A methionine on a helix sits amid the site examined here, flanked by leucines, with a strand and a loop bearing glutamates nearby. The target is a DUF1659 domain-containing protein from Acetoanaerobium, and the binder is a nanobody. Nothing here is measured in a laboratory: structures and effects alike are computed predictions.

Target sequence: MIEKISMPSSIRLKYLTGVDTDGKEMFKTRTINNITSSVTDELVYGLKAMLEEVQNSPIAEFTRIETSKITQS

Starting nanobody: QVQLVESGGGLVQAGGSLRLSCAASGRTSGISSMGWFRQAPGKEREFVAVVFWRSGRTDYAHSVKGRFTISRDNAKNTVYLQMNSLKPEDTAVYYCAVLRRISEDTPELYWGQGTQVTVSS

Co-folded model of the target and the binder:
Amino acid sequence: MIEKISMPSSIRLKYLTGVDTDGKEMFKTRTINNITSSVTDELVYGLKAMLEEVQNSPIAEFTRIETSKITQS
Amino acid sequence: QVQLVESGGGLVQAGGSLRLSCAASGRTSGISSMGWFRQAPGKEREFVAVVFWRSGRTDYAHSVKGRFTISRDNAKNTVYLQMNSLKPEDTAVYYCAVLRRISEDTPELYWGQGTQVTVSS
């Protein structure tokens, strides 16, 4: 019997931290582990709120990472 | 690895007050922030309030600003939510959340099981 067991998800936030001397945008990435709820605009706002260093930074990219464990019994 | 114990929920009339508590235990080193979210029936879980652990800085959802106050007791690893001027729209399951940062790149989020707040008209 093959079973698929959903594991907690992660959210990756890529946010703008500045512009270099050549005018290129600079980014930083944070991954928040152990996400157990649906990914919605309200949740993204709340996750950003929990990260002090991100609060004043524009979010350039928001990625949900799903993980499942496949087992055979 | 972080256990969250919530208390203080219940039934209250509109205009009333409640105080929620949430104590963190287990692997509590590296707590960077604690906060509250809520989920009303048929709605998405939404942010309510956060306190940053080292600085003490706070932030609030617009809908609760001026009515709710988050505070912390660092010695007890406990966060509180004082809810005043409650409205029926505040009815929800309130979840405590902890953001634990062991490494700079991968903080971990932990949730409590929630406590029901019901505001009757």

Residues are numbered sequentially along each chain, not by an antibody scheme. The methionine is the target's M50, and the nanobody's F37, V50, F52 and L99 gather around it. The CDR3 loop runs along the target strand from R30 to N34, pairing backbone to backbone. Each mutant is built on the baseline, the best design so far, and compared with it.

R100K changes a CDR3 arginine that has no steady contact with the target. With this substitution, the nanobody is predicted to bind much less strongly, and no reliable bound arrangement emerges. The contacts do not explain this, though arginine may help shape the loop in a way lysine cannot.

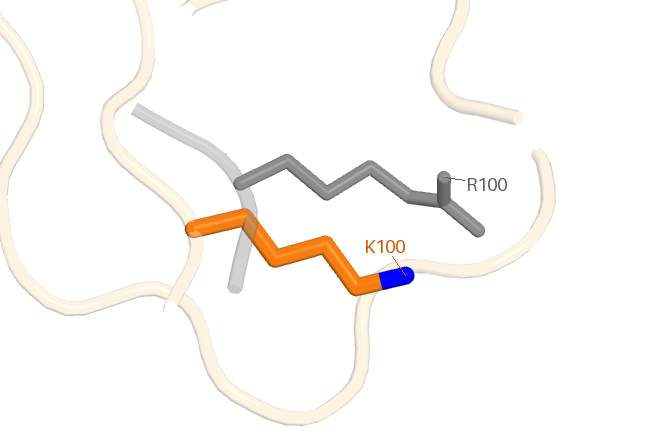
R100K, with no target residue near enough to draw; close-ups show the old side chain in gray, the new in orange and target residues in blue. Only one of the repeated predictions is pictured each time, with dashes for its possible hydrogen bonds; the text goes by what most predictions agree on, which may be fewer bonds.

F52K+R57Y+V98F alters both CDR2 and CDR3. F52 rests against the target's M50, L51, E52 and Q55, R57 forms a salt bridge with E52 and a hydrogen bond to Q55, and V98 grazes M50. For predicted binding, the combination is detrimental. The complex cannot be placed with confidence. Losing the ring or the salt bridge could be responsible, but the effects cannot be separated.

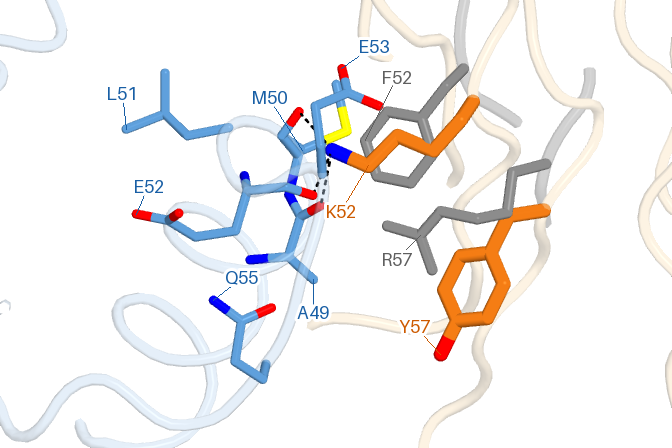
F52K and R57Y beside target residues A49 to E53 and Q55.

Y110D replaces a CDR3 tyrosine that only brushes the target's N34. Against the baseline, this mutant likely loses on modelled binding. The aspartate brushes N34 too, so the contacts offer no explanation.

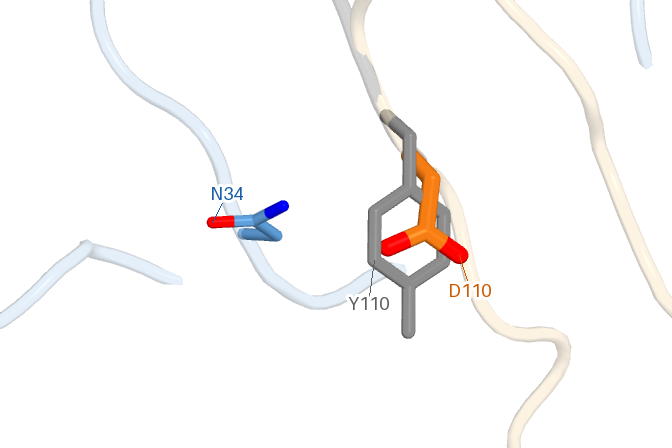
Y110D beside the target's N34.

F52L exchanges the ring lying across the target's M50, L51, E52 and Q55 for a smaller aliphatic group. In the prediction, it appears to impair binding severely, leaving no dependable pose. Leucine is hydrophobic too, so the broad, flat shape of phenylalanine probably matters.

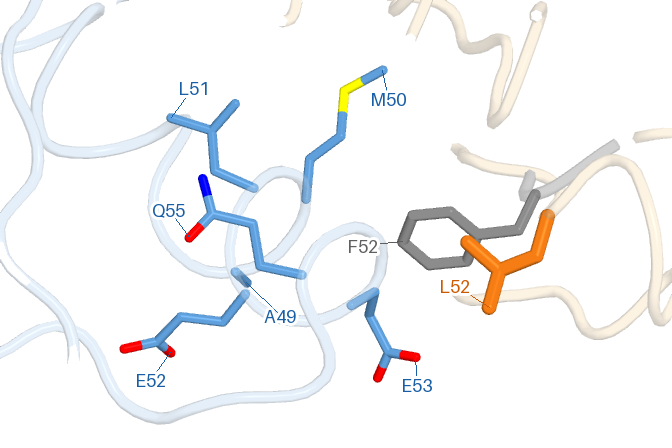
F52L near the target's M50, L51, E52 and Q55.

F52I puts a β-branched side chain in place of the same ring, over the same target residues. It makes predicted binding far weaker, again without a convincing complex. Like leucine, isoleucine presumably covers too little of the patch for this baseline to tolerate.

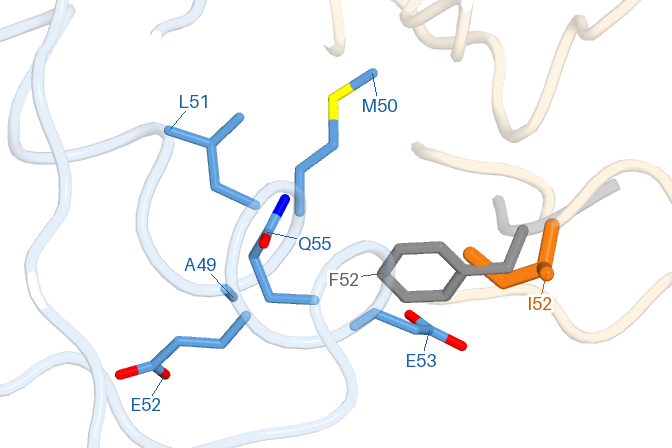
F52I near the target's M50, L51, E52 and Q55.

R101D reverses the charge of a CDR3 arginine that pairs with the target's E53 while lying close to the like-charged R30. Taken alone, the mutant may well bind far less tightly than the baseline, according to the model. No pose is trustworthy. Aspartate might suit R30, but it gives up the salt bridge and would probably repel E53.

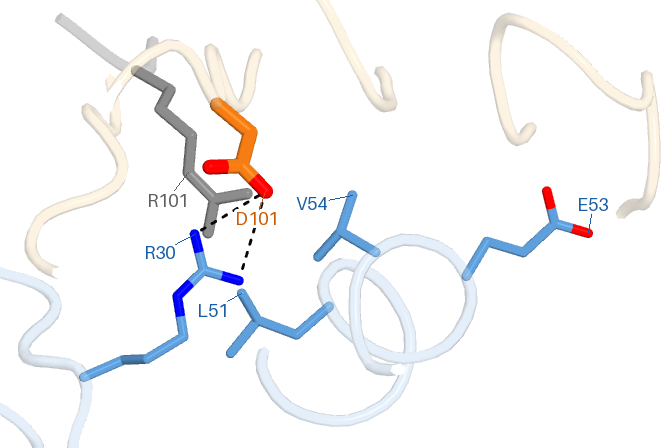
R101D among the target's R30, L51, E53 and V54.

F52I+P107D+E108I joins the ring replacement to a pair of CDR3 substitutions. F52 covers the patch around the target's M50, P107 makes a backbone hydrogen bond with the target's N33, and E108 skims N33. Edited this way, the nanobody is expected to bind more strongly, and the mutant becomes the baseline.

D107 takes over from D105 the salt bridge to the target's R30, and its backbone bonds to both T31 and N33. I108 lightly touches N33 and N34, while I52 packs against only the target's E52 and Q55. Since F52I alone was harmful, the gain probably comes from the CDR3 pair. Replacing proline frees a backbone NH, which may extend the strand pairing.

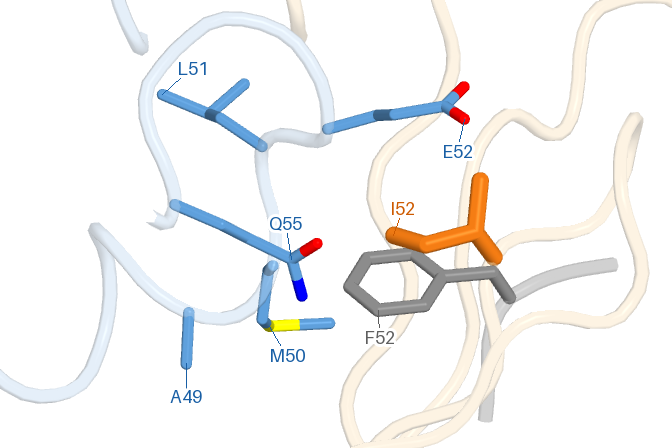
The F52I substitution of this mutant, near the target's M50, L51, E52 and Q55.

S33G+V50I+R101Y touches every CDR. The nanobody's S33 packs against the target's M50 and bonds to its backbone, V50 contacts A49 and M50, and R101 pairs with E53 near R30. For computed binding, the set is highly detrimental, and no credible complex results. Losing the E53 salt bridge would fit the R101D result, but the missing serine hydroxyl or crowding by isoleucine could also contribute.

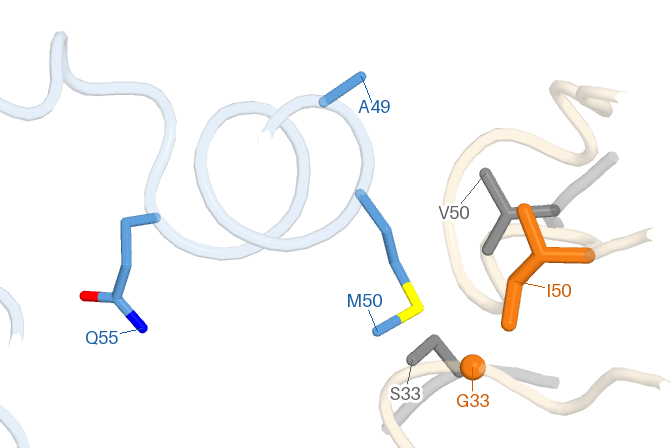
V50I and S33G around the target's A49, M50 and Q55.

A97S+D105E+L109V stays within CDR3. A97 touches the target's M50, D105 pairs with the backbone of T31, and L109 bonds through its backbone to N33 and N34 while leaning on I35 and L47. Against the baseline, the mutant likely loses on predicted binding. S97 still meets M50 and the backbone bonds persist, but V109 touches the target's I32 and I35 and no longer L47. Framework contacts with the target's V39, T40 and L43 also disappear. The nanobody may sit differently, though no single substitution can be blamed.

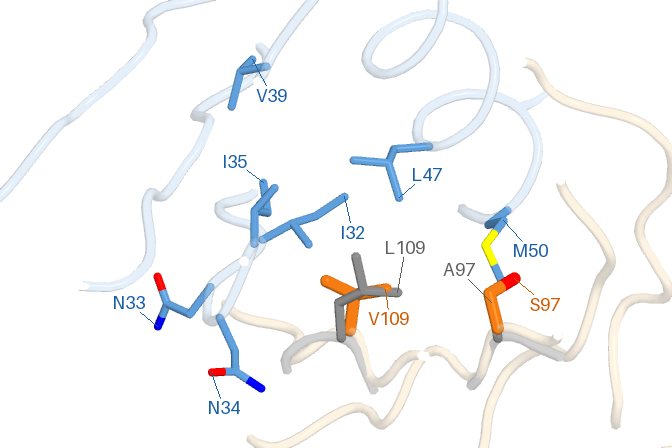
L109V and A97S with target residues including I32, I35, L47 and M50.

T106S removes a methyl group from a CDR3 residue resting on the target's T31. It appears to have no real effect on modelled binding. Serine only grazes R30, T31 and N33, while the nanobody's D107 gains a backbone hydrogen bond to N33. The methyl seems dispensable, and the baseline keeps threonine.

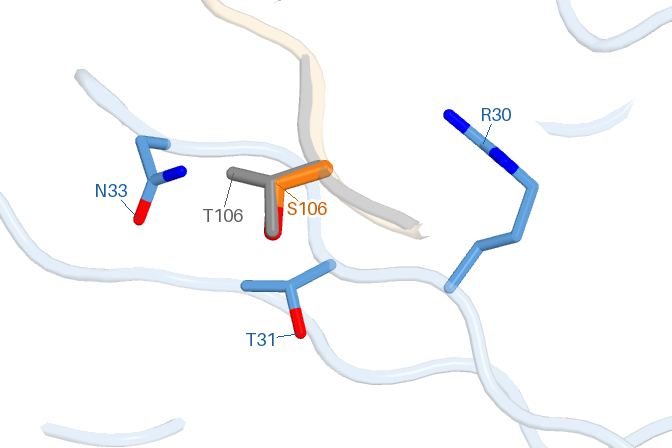
T106S beside the target's R30, T31 and N33.

D59N neutralizes a CDR2 aspartate at the fringe of the target's Q55. It makes predicted binding essentially no different and is not retained. Asparagine touches Q55 just as lightly, although the nanobody's S33 stops packing against M50. Charge seems to matter little here.

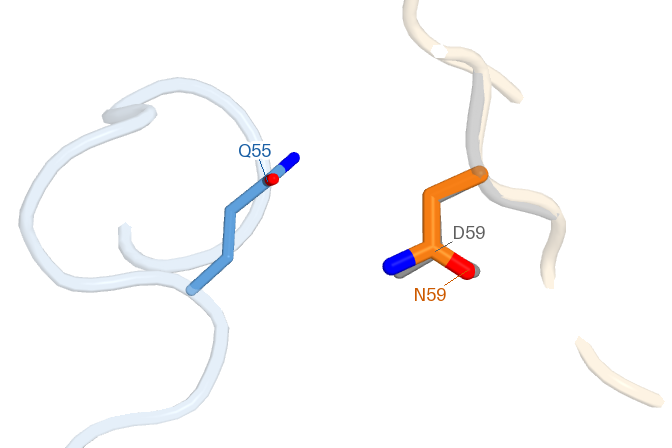
D59N beside the target's Q55.

S55Y enlarges a CDR2 serine that just reaches the target's E52. On its own, this mutant is expected to bind about as tightly as the baseline, which stands. The tyrosine also makes only glancing contact, suggesting that its ring finds no surface to cover. Elsewhere, I52 gains the target's M50 and E104 loses a backbone hydrogen bond to R30.

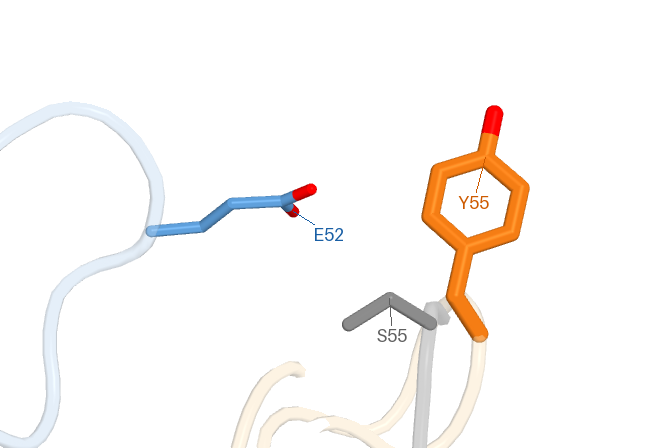
S55Y beside the target's E52.

In G35S+R54Y+D105M, the nanobody's G35 is in faint contact with M50, R54 forms a salt bridge with the target's E52, and D105 pairs with the backbone of T31. With these substitutions, the nanobody is predicted to bind less strongly. M105 keeps the backbone bond, but neither S35 nor Y54 holds a steady contact, and S33 loses its hold on M50. Disturbed packing around the methionine or the missing salt bridge could account for the decline.

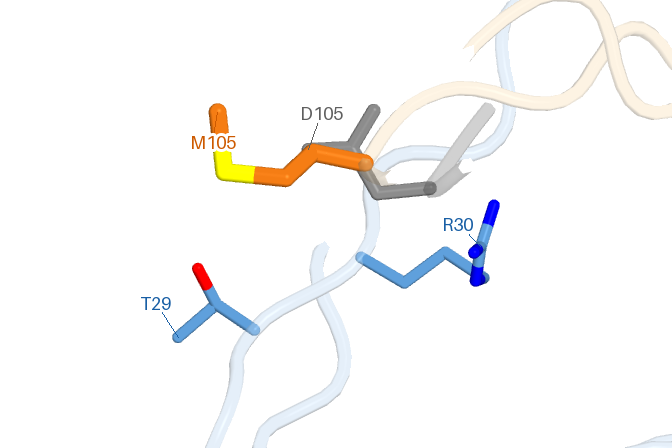
D105M near the target's T29 and R30.

L99H changes a CDR3 leucine nestled against the target's I32, M50 and L51. For predicted binding, it is strongly detrimental, and the model finds no reliable pose. A polar imidazole is probably a poor partner for these nonpolar side chains.

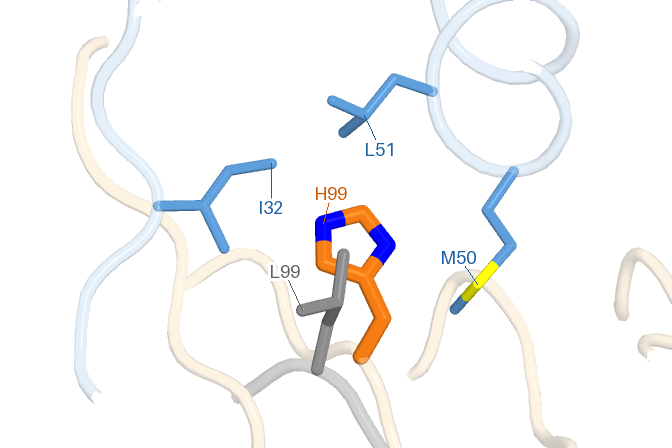
L99H facing the target's I32, M50 and L51.

D107N removes the charge from the aspartate that pairs with the target's R30 and bonds through its backbone to T31 and N33. Against the baseline, it likely ties on computed binding, so aspartate stays. Asparagine hydrogen-bonds to R30 and keeps the backbone pairing, while some framework contacts shift. The negative charge therefore seems unnecessary.

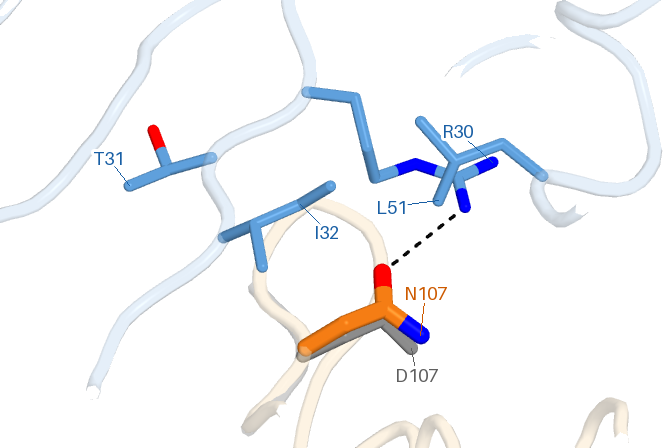
D107N with the target's R30, T31, I32 and L51.

I52F restores the original ring where isoleucine packs against the target's E52 and Q55. In the model, it appears to improve binding, and this mutant becomes the baseline. F52 again reaches M50 and L51, and R57 hydrogen-bonds to Q55, although a few contacts lapse, including the salt bridge from R54 to the target's E52. The CDR3 pair seems to have been compensating for a poorer fit at this position.

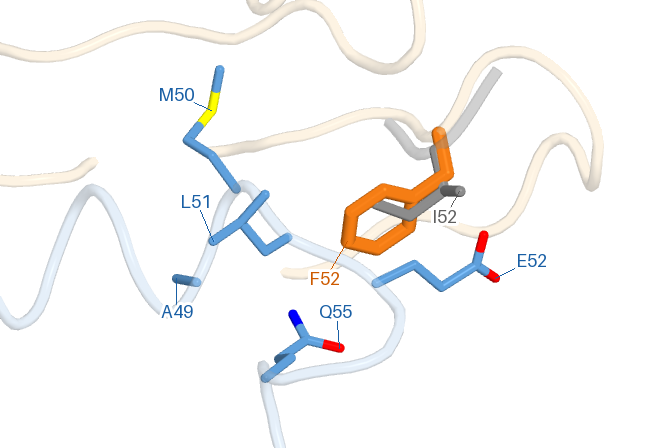
I52F near the target's M50, L51, E52 and Q55.

F52Y+I108E+L109N makes each of its positions more polar. F52 spans the target's M50, L51, E52 and Q55, I108 rests on N34, and L109 packs against I35 and L47 while its backbone bonds to N33 and N34. The combination makes predicted binding about the same and is not carried forward. Y52 keeps M50 and E52 and hydrogen-bonds to the backbone of the target's A49. E108 only skims the strand, whereas N109 preserves the leucine's contacts. Retaining a ring and the backbone pairing may suffice, though gains and losses could be cancelling.

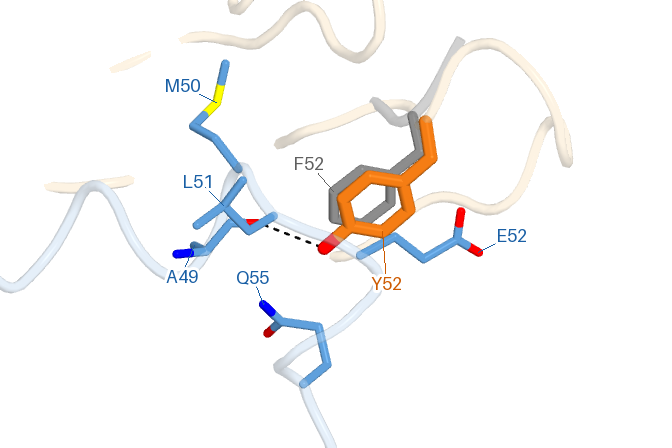
F52Y near the target's A49, M50, L51 and E52.

The best design is the starting nanobody with P107D+E108I, its F52 restored. It is predicted to bind far better than the start, with moderate confidence in the modelled interface. Neither substitution was tested alone on the starting nanobody, so the credit belongs to the pair.

Final nanobody: QVQLVESGGGLVQAGGSLRLSCAASGRTSGISSMGWFRQAPGKEREFVAVVFWRSGRTDYAHSVKGRFTISRDNAKNTVYLQMNSLKPEDTAVYYCAVLRRISEDTDILYWGQGTQVTVSS

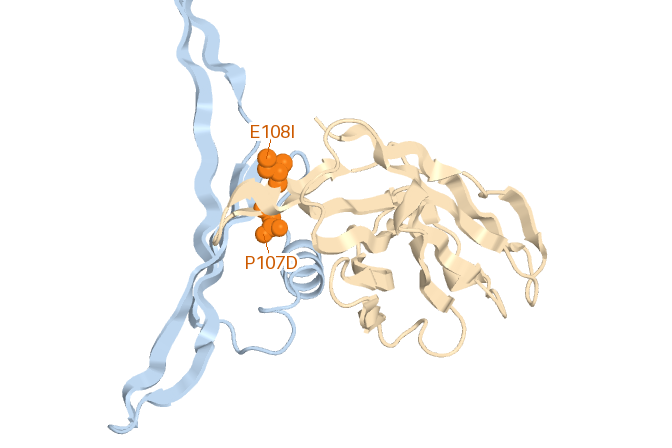
The final complex, with the target in pale blue, the nanobody in pale orange and side chains that differ from the start as orange spheres.

For this target, the predictions favor nonpolar cover around M50 and L51, with an aromatic ring at nanobody position 52 and leucine at 99, supported by S33, F37 and V50. They also favor CDR3 backbone pairing with the target's T31 and N33 through positions 105, 107 and 109. Aspartate or asparagine at 107 suits the target's R30, while isoleucine at 108 rests on N34 but may not be essential. Arginines at 57 and 101 complement the target's E52 and E53, and positions 55, 59 and 106 tolerate the substitutions tried. The predictions argue against aliphatic replacements for F52, histidine at 99 and a negative charge at 101. They also favor keeping R100 and Y110, which seem to matter despite making little or no contact with the target.